User: The target is bacterial acyl carrier protein: MTDADIRKAFLGELTQIAPDIDADSVGPDDHLQDDLEIDSMDFLNLVTALHQRLGVDIPESDYPKIATLALAVEYLKARIG

The starting antibody Fv is: VH: EVQLVESGGGLVQPGGSLRLSCAASGFMFIIFEMNWVRQAPGKGLEWVGQIDDGAYDYTTHYAESVKGRFTISRDDSKNSLYLQMNSLKTEDTAVYYCARIRTRQRHAKQYWGQGTTVTVSS VL: DIVMTQTPLSLSVTPGQPASISCKSSQSLVDDPGYNLLNWVLQKPGQSPQRLIYEASNRDSGVPDRFSGSGSGTDFTLKISRVEAEDVGVYYCMQTYDLVTFGQGTKLEIK

Expert: All structures and binding effects discussed here are predicted, not measured.

User: Rate H:H107N with H:A108K: helps, hurts, or neutral? H: and L: mark the antibody's heavy and light chains, target residues have no prefix, and each chain is numbered sequentially.

Expert: It helps greatly, by prediction, and becomes the working design. In CDR-H3, the old residues only graze D34 and D35, and the histidine also E37. Now H:N107 hydrogen-bonds to D34, while H:K108 makes backbone hydrogen bonds with D34 and D35 and rests against D35. Nearby, H:R102 gains a D35 salt bridge and a hydrogen bond to the D29 backbone, and H:Q105 meets D29. Lysine plausibly suits this acidic patch, but neither mutation can take sole credit.

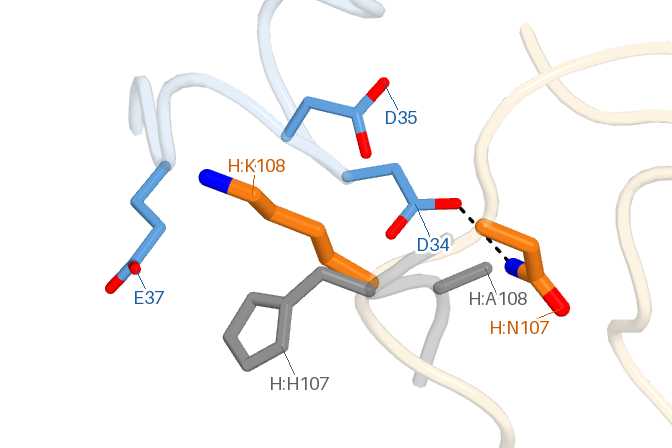
H:H107N and H:A108K near D34, D35 and E37, with old side chains gray, new ones orange and target residues blue. Each close-up shows one of several predicted models, with close polar atoms joined by dashes; the text follows the consensus of the predictions, so the two can differ.

User: What's the effect of H:A55V on binding?

Expert: Strongly negative, as predicted. In CDR-H2, H:A55 sits against P64 and K65 on a target helix. The valine variant cannot be placed reliably, perhaps because a branched side chain needs more room.

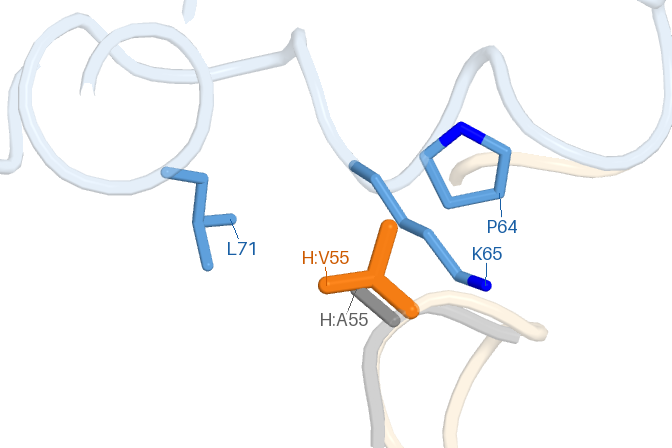
H:A55V overlaid on the earlier pose, near P64, K65 and L71.

User: Would swapping the working design for the H:F32Y variant improve our hit?

Expert: No, a large predicted setback. H:F32, in CDR-H1, lies against H31, Q33 and D34. Tyrosine still meets all three and adds hydrogen bonds to Q33 and D34, while H:K109 loses contact with E37. The new bonds may not repay the cost of stripping water from the hydroxyl.

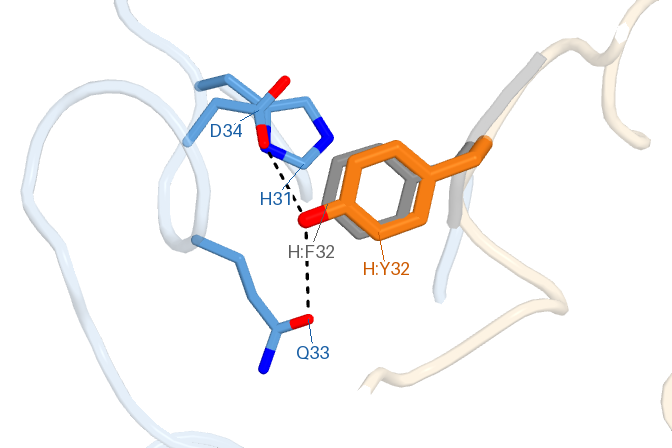
H:F32Y beside H31, Q33 and D34.

User: Rate H:K108H: helps, hurts, or neutral?

Expert: It hurts badly in the prediction. H:K108 engages D34 and D35, whereas the histidine variant has no dependable pose. A shorter, mostly neutral ring probably suits these carboxylates less than a flexible, positive lysine.

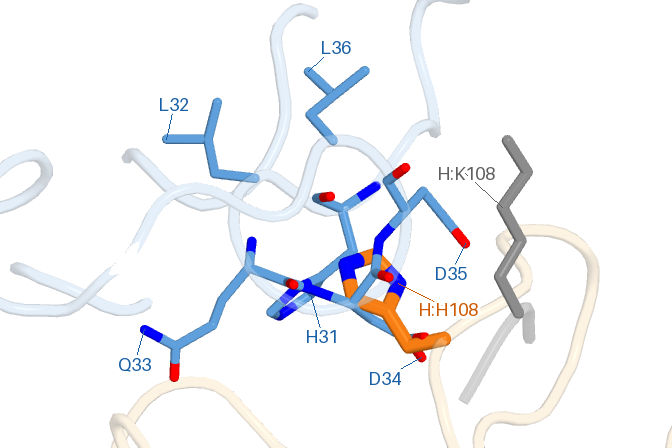
H:K108H overlaid on the earlier pose, near Q33, D34 and D35.

User: What's the effect of H:N107R with H:K108H?

Expert: The computed effect is strongly negative. The old pair bonds to D34 and D35, and the new pair's contacts are uncertain. H:K108H is damaging alone, and a positive charge next door does not rescue it.

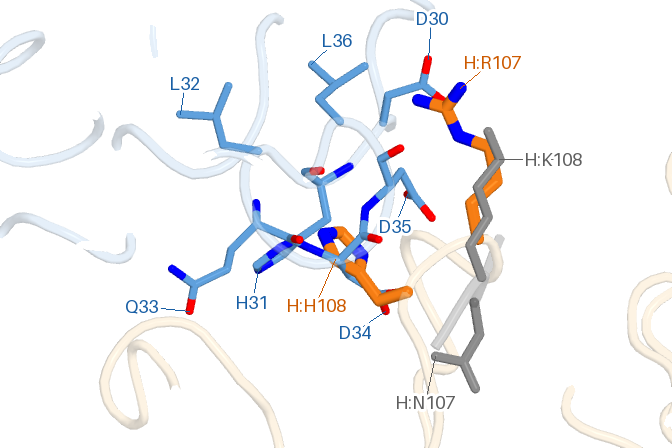
H:N107R and H:K108H overlaid on the earlier pose, near D30, D34 and D35.

User: Would switching to H:I31M with H:F32Y improve our hit?

Expert: No, a major setback is predicted. H:I31 makes a backbone hydrogen bond with H31 and nestles against H31, F43, Y63 and P64. Methionine keeps F43 and Y63 and reaches S40, but loses H31 and P64. H:Y32 leaves the H31, Q33 and D34 patch and only brushes M41. Backbone hydrogen bonds between H:M28 and Q33 and between H:K109 and D34 also disappear, suggesting a shifted binding pose.

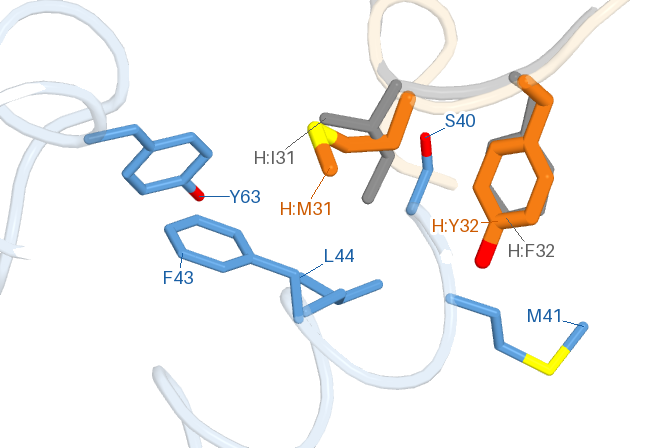
H:I31M and H:F32Y near S40, M41, F43 and Y63, with the old binder overlaid on the new pose.

User: Rate H:A55D: helps, hurts, or neutral?

Expert: It is predicted to hurt severely. Alanine's fit against P64 and K65 gives way to an uncertain pose, although K65 might seem a partner for aspartate. Together with valine, this suggests a site that prefers something small.

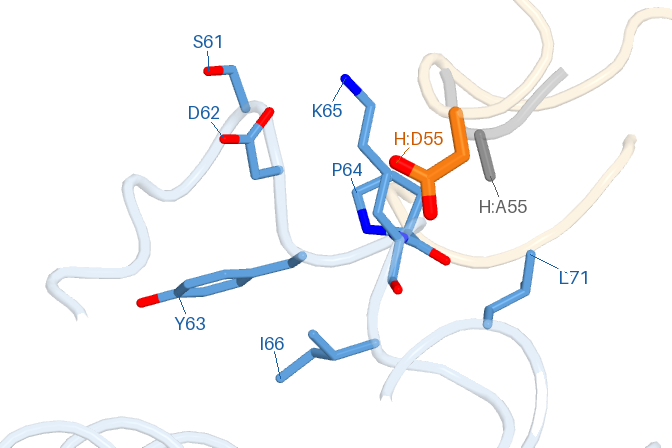
H:A55D overlaid on the earlier pose, near D62, P64 and K65.

User: What's the effect of H:N107S?

Expert: Positive, by prediction, and this becomes the working design. Asparagine and serine both hydrogen-bond to D34, so the contacts do not explain the gain. The smaller serine may make that bond more comfortably.

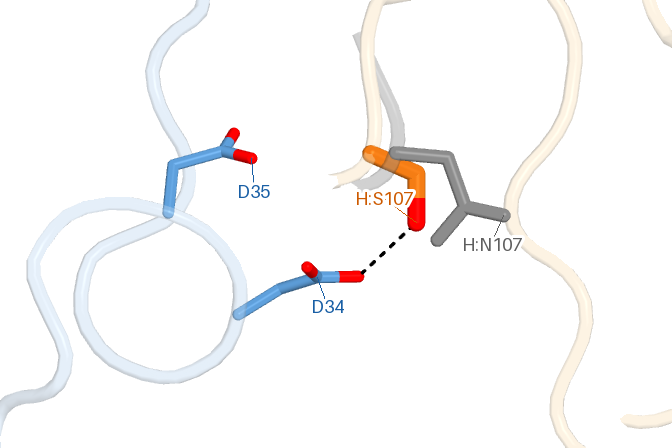
H:N107S beside D34 and D35.

User: Would adopting H:F27Q improve our hit?

Expert: No, a predicted setback. Either residue at this CDR-H1 position only skims Q33 and S40. H:R100 gains a salt bridge with D34, but H:K108 and H:K109 lose their backbone hydrogen bonds with it. Phenylalanine may act indirectly, by supporting the arrangement of the loops.

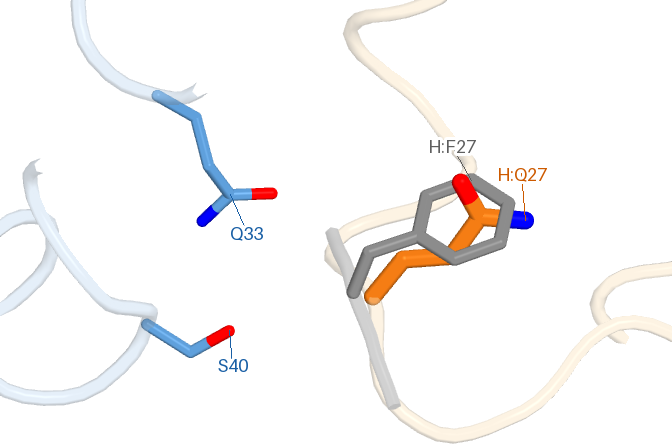
H:F27Q near Q33 and S40.

User: Rate H:R102T with H:Q105I: helps, hurts, or neutral?

Expert: It hurts greatly, as modelled. H:R102 bonds to the D29 backbone, leans on H31 and forms a salt bridge with D35, while H:Q105 touches D29. The variant yields no trustworthy pose. Losing arginine's charge and reach is a likely cause, though the two mutations are not separated.

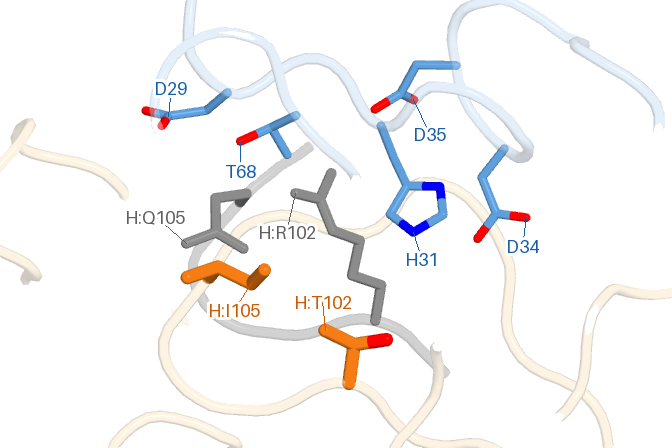
H:R102T and H:Q105I near D29, H31 and D35.

User: What's the effect of H:Q105Y with H:K109F?

Expert: The predicted effect is positive, and both join the working design. Tyrosine keeps glutamine's contact with D29. Phenylalanine keeps lysine's backbone hydrogen bond with D34 and its E37 contact, but no longer packs against D34. Elsewhere, H:Y56 meets L71, H:R100 forms a salt bridge with D34, and H:K108 shifts its packing from D35 to E37. The rings may seat the loop better, but their separate contributions are unknown.

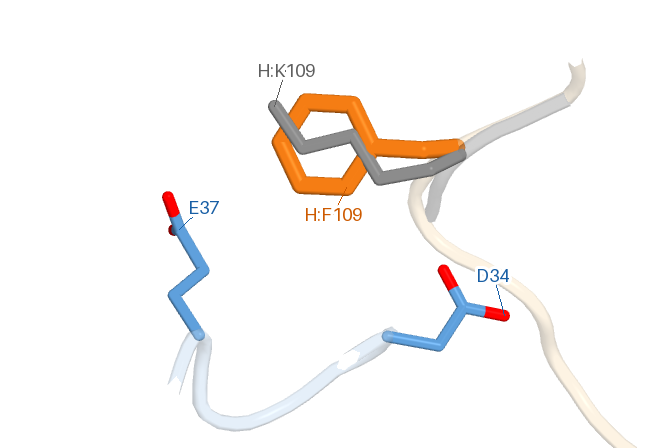
H:K109F beside D34 and E37.

User: Would switching to H:F27T with H:I31H improve our hit?

Expert: No, a large computed setback, with no reliable placement. H:F27 is peripheral, near Q33 and S40, but H:I31 fits against H31, F43, Y63 and P64. Polar histidine may suit that largely hydrophobic patch poorly, and losing the phenylalanine could also contribute.

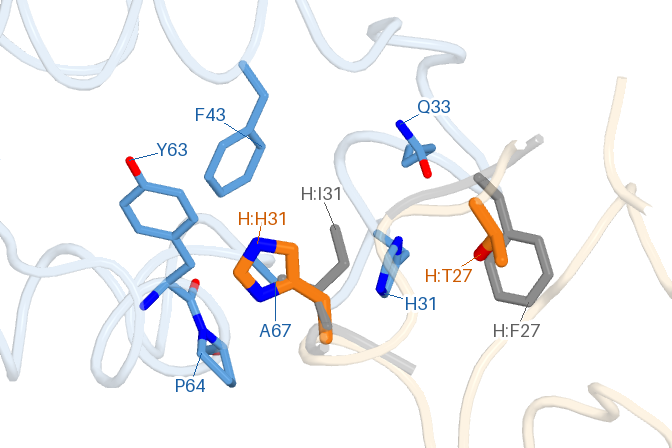
H:F27T and H:I31H overlaid on the earlier pose, near H31, F43, Y63 and P64.

User: Rate H:A55W with H:R102S: helps, hurts, or neutral?

Expert: It is expected to hurt badly, and the new contacts are unresolved. Tryptophan may crowd P64 and K65 where alanine fits, while serine is probably too short to span D29, H31 and D35 as arginine does. Either could account for the loss.

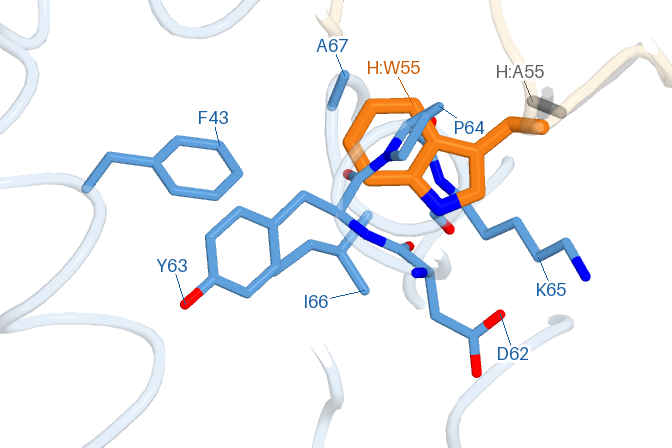
H:A55W overlaid on the earlier pose, near Y63, P64 and K65.

User: What's the effect of H:R102H with H:R106K?

Expert: Strongly negative in the prediction. Histidine keeps the H31 contact but loses the D29 hydrogen bond and the D35 salt bridge. Lysine preserves the D30 salt bridge and D35 contact of H:R106. That points toward H:R102H as the cause, though only by inference.

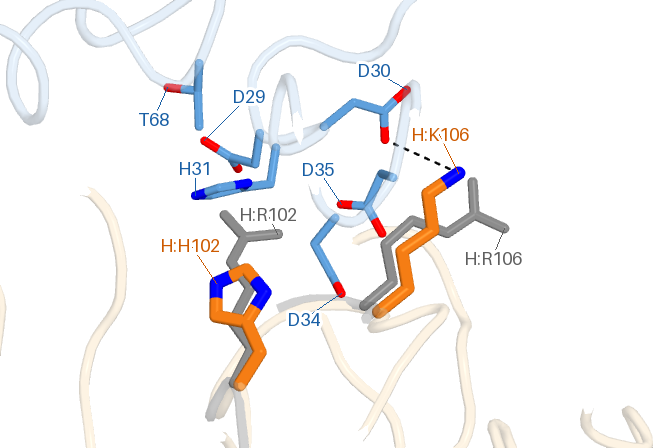
H:R102H and H:R106K near D29, D30, H31 and D35.

User: Would swapping the working design for the H:S107N variant improve our hit?

Expert: No, a modelled setback. Both residues hydrogen-bond to D34. With asparagine, H:K108 packs against D35 instead of E37, and H:F109 adds packing against D34. These shifts offer no clear explanation, but serine is now preferred in two backgrounds.

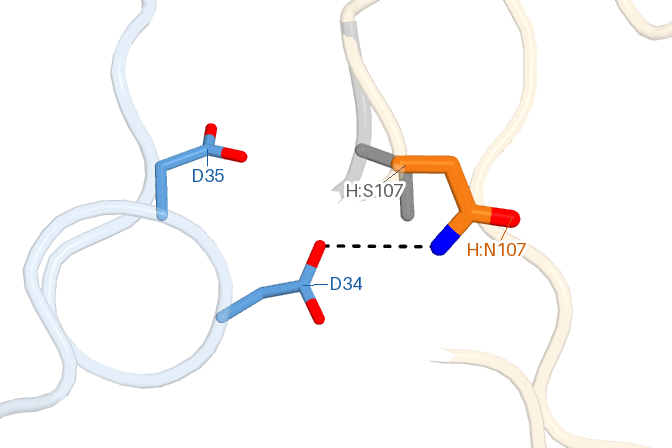
H:S107N beside D34 and D35.

User: Which design ranks best overall?

Expert: The working design carrying H:Q105Y, H:H107S, H:A108K and H:K109F has a confident pose and is predicted to bind far better than the start: VH: EVQLVESGGGLVQPGGSLRLSCAASGFMFIIFEMNWVRQAPGKGLEWVGQIDDGAYDYTTHYAESVKGRFTISRDDSKNSLYLQMNSLKTEDTAVYYCARIRTRYRSKFQYWGQGTTVTVSS VL: DIVMTQTPLSLSVTPGQPASISCKSSQSLVDDPGYNLLNWVLQKPGQSPQRLIYEASNRDSGVPDRFSGSGSGTDFTLKISRVEAEDVGVYYCMQTYDLVTFGQGTKLEIK

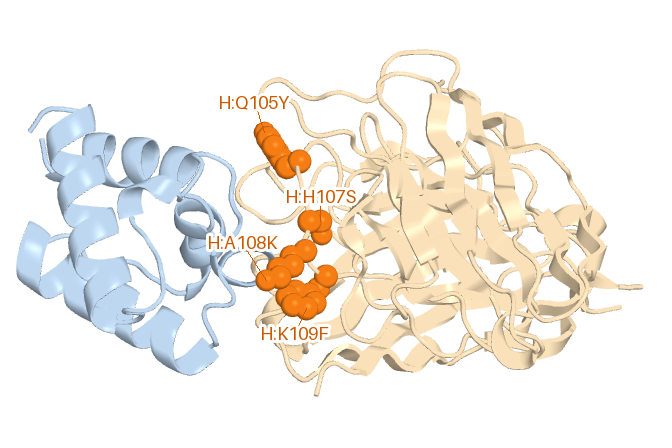
The final complex, with the target pale blue, the binder pale orange and side chains that differ from the start as orange spheres.

User: What does this target want from a binder?

Expert: The predictions favor a heavy chain that covers two kinds of surface. On the acidic stretch of D29, D30, D34, D35 and E37, they favor long, positive side chains: H:R100, H:R102, H:R106 and H:K108 all form salt bridges. Alongside them go a small hydrogen-bonding residue, H:S107, and the aromatic pair H:Y105 and H:F109, so not every position needs a charge.

On the hydrophobic patch of F43, L44, Y63 and P64, they favor nonpolar packing from H:M28, H:I30 and H:I31. Nearby, H:F32 covers H31, Q33 and D34, the small H:A55 fits against P64 and K65, and H:Y56 reaches L71.

They disfavor enlarging H:A55, adding a hydroxyl to H:F32, putting histidine in place of H:K108 and making H:F27 polar. Every variant replacing H:I31 or H:R102 also fares much worse, although each carries a second mutation.